# Editing a nanobody against a cupin domain protein

The target, a cupin domain-containing protein: MAKAKAKAGSRSKKSASRSAARRKPAARRRATAAAKQRRPHKFVKSHHREEDFKADGLRTYAHYRDLGVKDATHGMAVAHVIRFQGQCDPKLVSKDHLHEADFQMIYVLKGTITTEIKGEGVHTMHAGDCWLQPHSVVHKVLDYSEGCEVLEIVMPANFKTVELEK

The starting binder, a 121-residue nanobody: EVQLVESGGGLVQAGGSLRLSCAASGRTSSIDLMGWFRQAPGKERTFVARISVESGSTYYADSVKGRFTISRDNAKNTVYLQMNSLKPEDTAIYYCAAEGSGFFTPGPGYWGQGTQVTVSS

Structure prediction before any mutation:
Amino acid sequence: MAKAKAKAGSRSKKSASRSAARRKPAARRRATAAAKQRRPHKFVKSHHREEDFKADGLRTYAHYRDLGVKDATHGMAVAHVIRFQGQCDPKLVSKDHLHEADFQMIYVLKGTITTEIKGEGVHTMHAGDCWLQPHSVVHKVLDYSEGCEVLEIVMPANFKTVELEK
Amino acid sequence: EVQLVESGGGLVQAGGSLRLSCAASGRTSSIDLMGWFRQAPGKERTFVARISVESGSTYYADSVKGRFTISRDNAKNTVYLQMNSLKPEDTAIYYCAAEGSGFFTPGPGYWGQGTQVTVSS
């Protein structure tokens, strides 16, 4: 049990009573102090709008459309559509790195993207293709087509990215 | 845990020059890009310029190209924005920002508190 109820309970609606039990390992939702309580997720929808793609970062080649999942799940997951602008510049994108996320999946919506995954080789993915990026596996992006769009889903929403120097 | 501290903002007449500084401290080895955004009154924060820590590659918003120059002092982990030929439209709070290498991660992970630049006509 790494972290007891990590911050999850401040606005918890734990008023509903349930049988107390060991949290499992030994988790229950009664008024015992040891259990984490999951807040209900919210319904969220996102209709495509061009104005929702935002250049919020220093990587001006990538625009992000937030899908509202982080807020709706209280940080359990984040999802966004990433649209790539301009020609790929390997000096900006082709760096070894890894993520400390528990789950990361990328689904190509439009165009192509080429990635290198340590131990698995180089893969070019087209619209309709996807891959699961294993946690803590070194990878890098080698190329993408102009206007490539991908859906990215990551859990938890607050993960670390570690850059590895060559 | 990276901290960014801006300095060098102030009041300047149109046509004048100003140099902003942003000193990075803490775990700076994780930083891949550093740069500047600005926010004019009543408007959204917008990109100004960025520099790659490793390669020195730069990129500028069209509105500042030819007038602003971003540079970096590797020994001091400090980024500078030299702003020349300033116009009243350049009036804004200027924010330093830094990002790690996460290709799929949106937005800067670190922000400074901002420094005011006011260009009088």

The site combined a target loop running from Asp56 to Tyr61, a short helix around Leu92 with Lys95 nearby, and strands carrying Tyr64, His80, Phe84, Ile106, Trp131, Val141 and Glu152. The binder met the loop with its framework and all three CDRs, while CDR3 also reached across to the strands. Numbering is sequential along each chain, with no antibody scheme applied.

Every structure and outcome here was computed, not measured in an assay. Each variant was made from the running best and compared with it.

## 1. A97L

A97L in the binder was predicted to be on par with the running best and was not kept. Ala97, at the base of CDR3, had only grazed target Leu58, whereas leucine packed against it. The pose shifted, and binder Arg50 and Gly102 gained hydrogen bonds to the target loop while Phe103 lost its backbone bond to target Tyr64. The gains and losses may have cancelled.

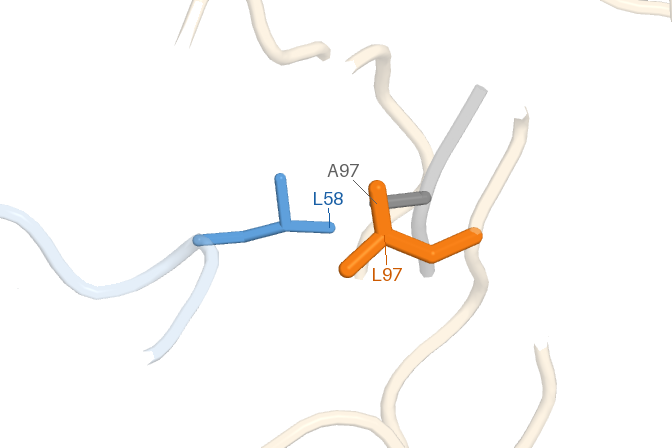
A97L beside target Leu58, with the old side chain in gray, the new one in orange and target residues in blue. Here and below, any dashes link polar atoms that lie close in one sampled model; the discussion ignores those that don't recur across predictions.

## 2. G35V

Variant G35V came out as strongly affinity-lowering in the prediction. Gly35, in CDR1, had sat at the edge of contact with target Leu58, and with valine there was no reliable pose to inspect. Glycine has no side chain, so a branched one may have crowded the space Leu58 occupied.

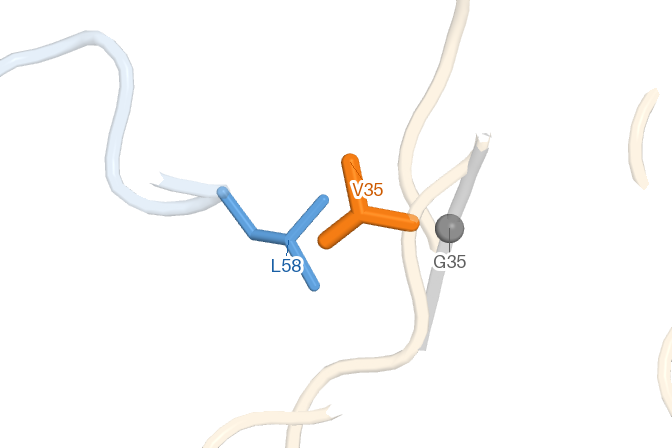
G35V near target Leu58, with the variant laid onto the earlier design's pose.

## 3. D32V and F103K

With D32V and F103K, the binder was expected to bind less tightly, and its placement became uncertain. Asp32 in CDR1 had formed salt bridges with target Arg59 and Lys95, while Phe103 in CDR3 had rested among target Tyr61, Phe84, Val93, Val141 and Tyr144. Removing a paired charge and putting a charge into a greasy pocket could each be costly, and this variant could not separate them.

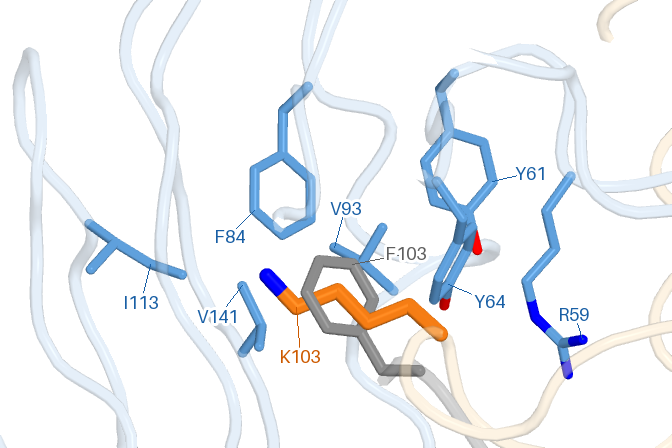
F103K among target Arg59, Tyr61, Tyr64, Phe84, Val93 and Val141.

## 4. E99D

E99D likely made a poorer binder than the running best, with no dependable pose. Glu99 in CDR3 had packed on target Leu58, hydrogen-bonded to its backbone and formed a salt bridge with target Arg59. Aspartate keeps the charge but is one carbon shorter, which suggested that reach mattered.

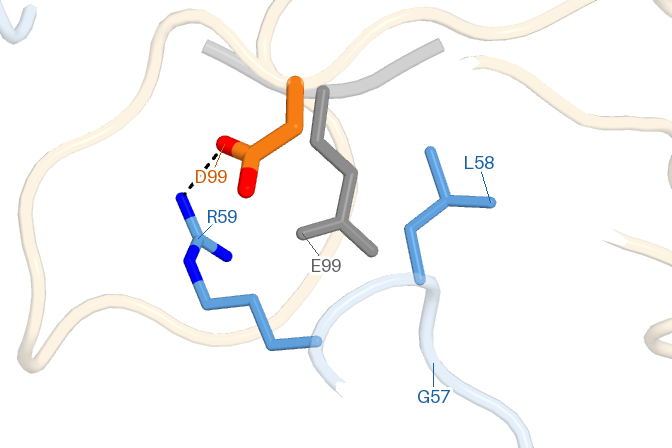
E99D beside target Gly57, Leu58 and Arg59.

## 5. E99M

Variant E99M was predicted to lower affinity and also lacked a trustworthy pose. Methionine has roughly the reach of glutamate, but it cannot form a salt bridge with target Arg59 and is a poor partner for the backbone of target Leu58. Together with E99D, this suggested that the position needed both length and a carboxylate.

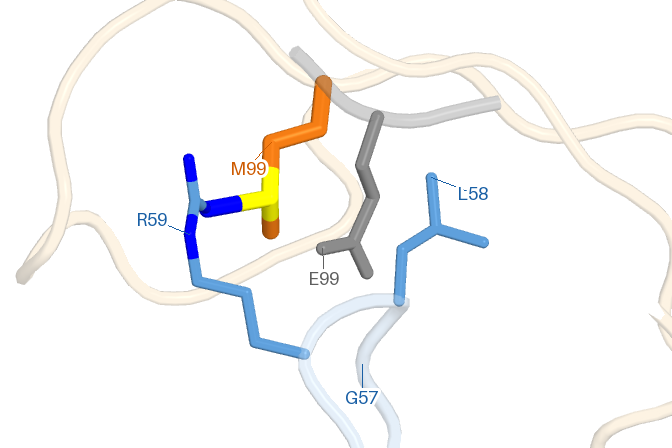
E99M next to target Gly57, Leu58 and Arg59.

## 6. G109I

With G109I, the binder was expected to bind more tightly, and this became the running best. Gly109, late in CDR3, had made no consistent contact, but isoleucine packed against target Gly57, whose lack of a side chain leaves the backbone open to a close approach. Binder Glu99 and Gly102 also gained contacts with target Arg59, and Phe104 with target Phe84. The added bulk may have helped seat the whole of CDR3.

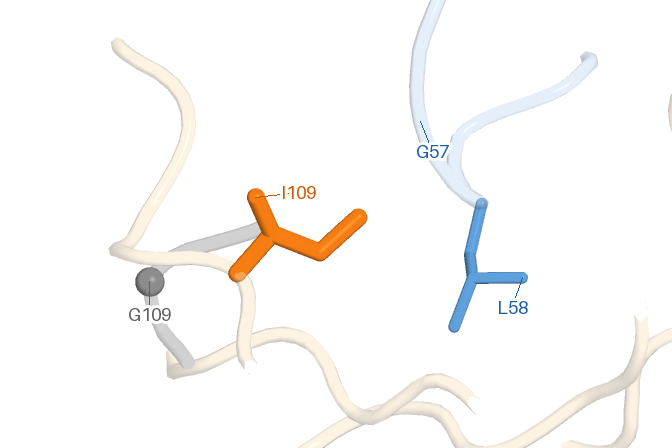
G109I alongside target Gly57 and Leu58.

## 7. G107R

G107R likely gave a poorer binder than the running best. Gly107 in CDR3 had no lasting contact with the target. Arginine packed on target Tyr64, and binder Arg50 gained a hydrogen bond to the backbone of target Leu58, so the contacts did not explain the decline. CDR3 may have depended on a backbone shape that glycine adopts easily.

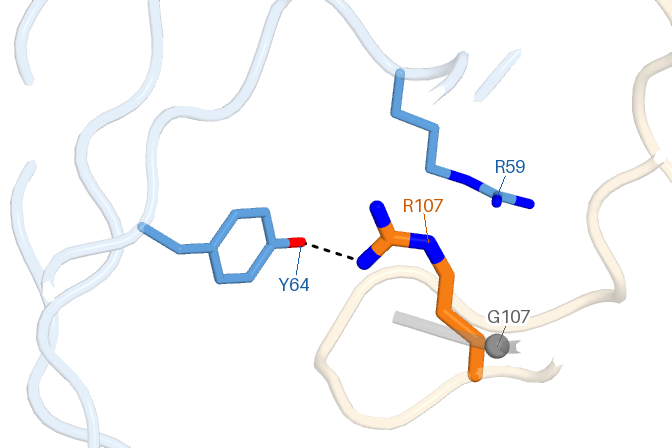
G107R near target Arg59 and Tyr64.

## 8. A97M

Variant A97M was computed to be affinity-lowering. Binder Ala97 by now packed on target Leu58, and methionine extended that contact to target Gly57, yet the extra coverage did not pay off. Since leucine had earlier been neutral, alanine seemed to be enough here, and a long, flexible chain may have cost more to hold in place than it returned.

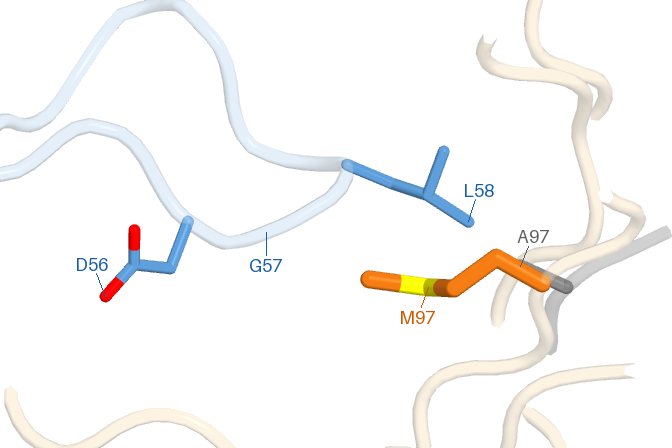
A97M beside target Asp56, Gly57 and Leu58.

## 9. I109L

With I109L, the binder was expected to bind about as tightly, and isoleucine stayed. Leucine packed on target Gly57 just as its isomer had. This spot appeared to welcome a medium-sized hydrophobic side chain without much regard for where it branched.

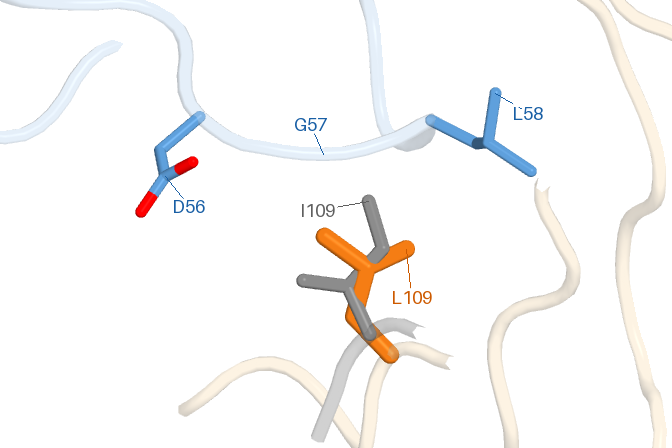
I109L next to target Asp56, Gly57 and Leu58.

## 10. Y59T and E99L

Y59T with E99L likely made a far poorer binder, and no pose could be assigned with confidence. Binder Tyr59 in CDR2 had packed on target Thr60, and threonine offers much less surface. Leucine at 99 cannot reproduce the polar contacts of glutamate with target Leu58 and Arg59. That fitted the earlier Glu99 edits, though the share due to each change remained unknown.

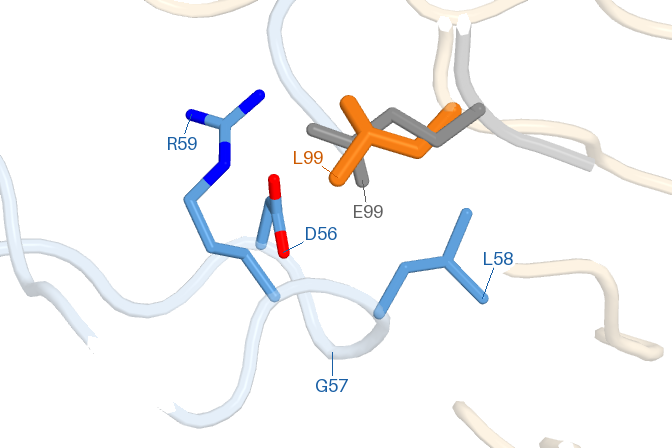
E99L by target Asp56, Gly57, Leu58 and Arg59.

## 11. I31V and G100R

The variant carrying I31V and G100R was predicted to enhance affinity, and both edits joined the running best. Position 31 in CDR1 made no regular target contact before or after, and Arg100 in CDR3 kept the backbone hydrogen bond that glycine had made to target Arg59.

Binder Pro106 gained packing on target Asp56, but Glu99 ended up near that like charge, and Asp32 lost its salt bridge to target Arg59. These contacts did not account for the gain, and neither edit could be credited alone.

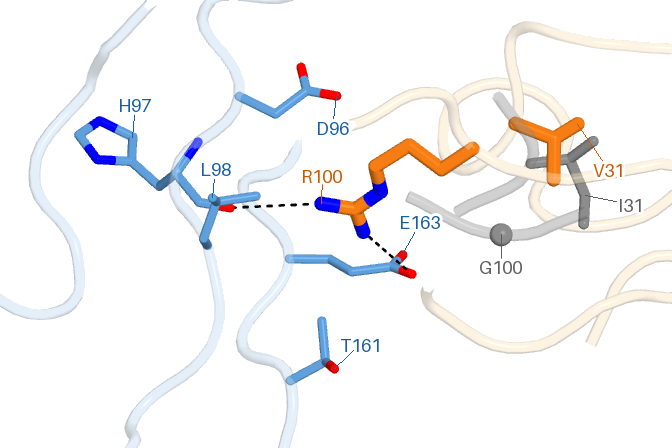
G100R and I31V, shown with target Asp96, His97, Leu98, Thr161 and Glu163.

## 12. G107R on the updated binder

With G107R added to the updated running best, the binder was expected to bind less tightly. Where glycine had made no stable contact, arginine formed a salt bridge with target Asp56 and both packed on and hydrogen-bonded to target Tyr64. However, binder Glu99 lost packing on target Arg59, and Thr105 lost it on target Phe159. A decline in both backgrounds suggested that glycine served CDR3 better than arginine's added contacts did.

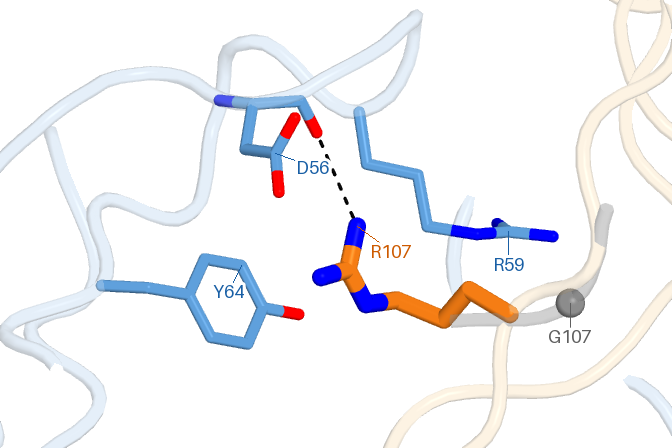
G107R with target Asp56, Arg59 and Tyr64.

## 13. F103V

F103V likely made a better binder and became the running best. Valine kept the packing of phenylalanine on target Tyr61, Phe84 and Val141 and traded Tyr144 for Val93. Its backbone hydrogen-bonded to target Tyr64, a bond that binder Phe104 gave up along with its packing on target Ile82.

Binder Ser101 gained a backbone bond to target Arg59, and Thr105 packed on and hydrogen-bonded to target His80. A smaller side chain that was still hydrophobic, unlike the earlier lysine, may have let the tip of CDR3 settle more comfortably.

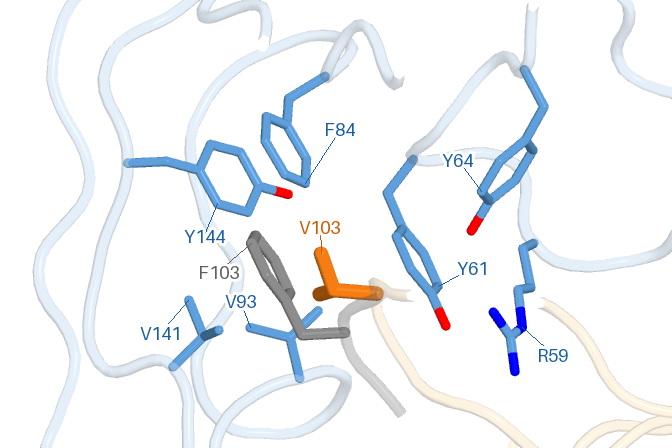
F103V among target Tyr61, Tyr64, Phe84, Val93, Val141 and Tyr144.

## 14. D32E

Variant D32E was predicted to be affinity-lowering. Binder Asp32 had held a salt bridge with target Lys95, which the longer glutamate only brushed. Binder Glu99 also lost its packing on target Leu58 and again lay close to the like charge of target Asp56. The charge at 32 was unchanged, so its placement seemed to matter.

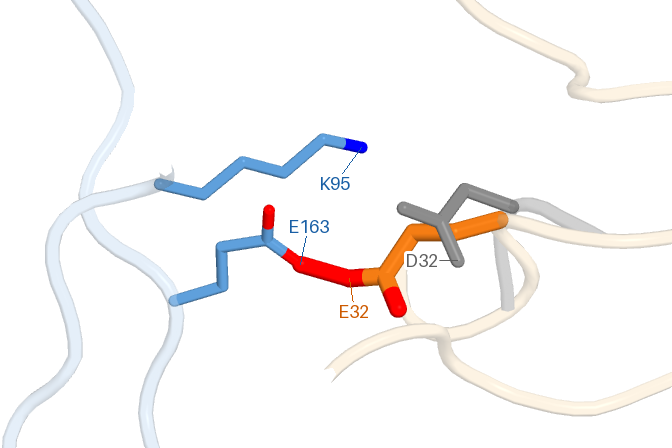
D32E near target Lys95 and Glu163.

## 15. S55N and P106G

With S55N and P106G, the binder was expected to bind much less tightly. Ser55 in CDR2 had packed on target Lys91, which asparagine scarcely reached. In CDR3, glycine gave up proline's packing on target Tyr64, while binder Val103 lost target Val141 and Thr105 lost packing on target His80. Removing the rigid proline may have loosened the loop, although the two edits were not separated.

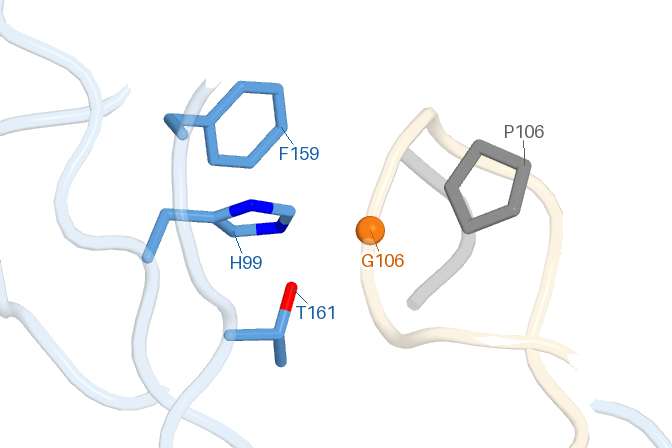
P106G with target His99, Phe159 and Thr161, the old binder laid onto the new pose.

## 16. Y59L and F104L

Y59L with F104L likely gave a far poorer binder. Binder Leu59 still packed on target Thr60. Binder Phe104 had packed on target Ile106, Trp131, Val141 and Glu152, but leucine kept only Ile106 of these, and the neighboring Thr105 lost its hold on target His80. An underfilled pocket was a plausible cause, though Y59L may have contributed.

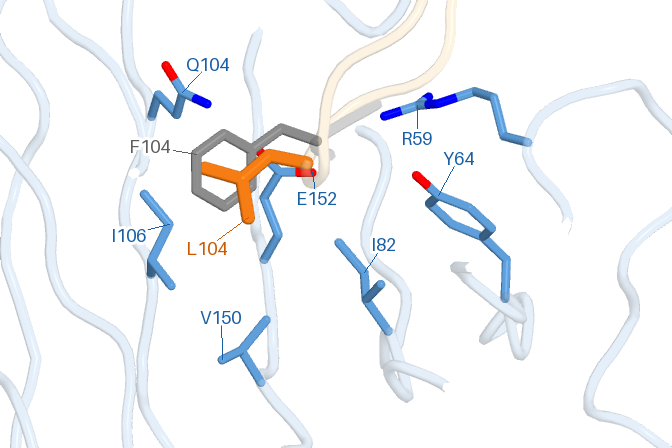
F104L with target Tyr64, Ile82, Gln104, Ile106, Val150 and Glu152.

## 17. P106F

Variant P106F was computed to lower affinity sharply. Phenylalanine kept proline's contact with target Tyr64 and added target His80, but binder Thr105 lost its packing on that histidine, and Glu99 lost its packing on target Leu58. With both glycine and phenylalanine appearing in much poorer variants, proline's compact, backbone-fixing ring looked more useful than extra surface.

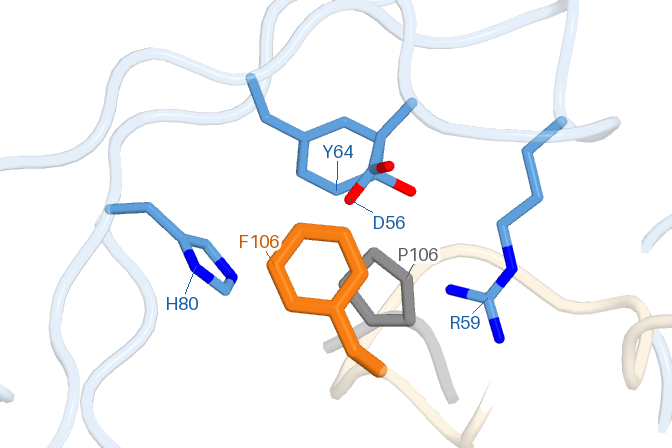
P106F beside target Asp56, Arg59, Tyr64 and His80.

## 18. S55F and S101H

With S55F and S101H, the binder was expected to bind far less tightly. Phe55 packed on target Lys91, as serine had. In CDR3, His101 exchanged serine's hydrogen bond to target Lys95 for one to the backbone of target Leu92, and packed on Leu92, Val93 and Lys95. Binder Glu99 moved near the like charge of target Asp56. The contacts did not clearly explain so large a drop, though either ring may have been too bulky beside the helix.

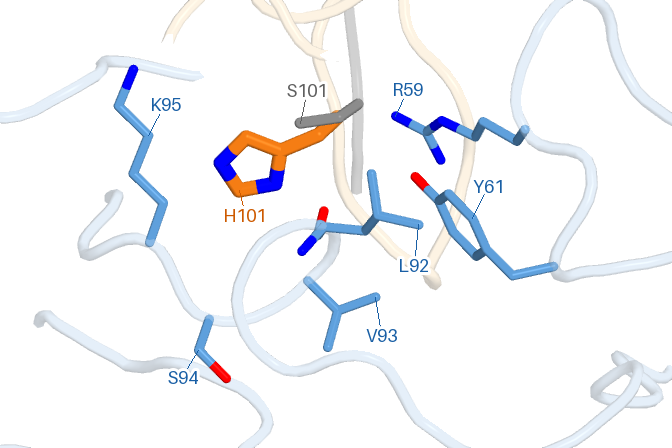
S101H among target Arg59, Tyr61, Leu92, Val93, Ser94 and Lys95.

## The final design

The overall best came from variant 13 and carried I31V, G100R, F103V and G109I. It was predicted to bind far better than the starting nanobody, with a confidently modelled interface.

Its sequence: EVQLVESGGGLVQAGGSLRLSCAASGRTSSVDLMGWFRQAPGKERTFVARISVESGSTYYADSVKGRFTISRDNAKNTVYLQMNSLKPEDTAIYYCAAERSGVFTPGPIYWGQGTQVTVSS

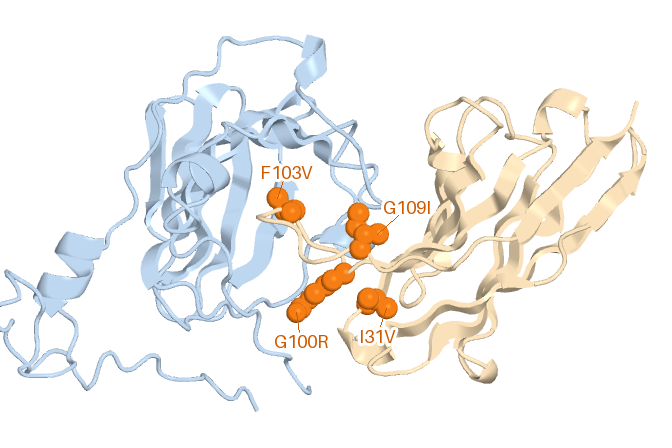
The whole final complex, with the target in pale blue, the binder in pale orange and the side chains that differ from the start as orange spheres.

## What this target wants

At the target loop around Leu58 and Arg59, the predictions favored glutamate at binder position 99, with both its length and its charge, followed by a stretch of CDR3 backbone that hydrogen-bonded to Arg59. Beside Leu58 they favored glycine at binder position 35 and found no advantage in growing Ala97. Isoleucine or leucine suited binder position 109, near target Gly57, although that contact was no longer evident in the final model.

Against the target's strands, the predictions favored a compact hydrophobic valine at binder position 103. The best design paired it with the large ring of Phe104 against target Ile106, Trp131 and Val141, and with Thr105 hydrogen-bonding to target His80 and Glu152. Binder Pro106 and Gly107 were best left alone, probably because they shaped the loop.

Near the target's Lys91 and Lys95, the favored binder side chains were short and polar: aspartate at 32 and, on evidence from paired edits only, serines at 55 and 101. Support for binder Val31, Tyr59, Arg100 and Phe104 likewise came from paired edits.

The changes to avoid, by these predictions, were altering the reach or charge of the binder's Asp32 and Glu99, probably placing a charge in the pocket around position 103, and adding bulk at 35, 106 or 107. Several larger side chains touched more of the target and still gave poorer predicted binders.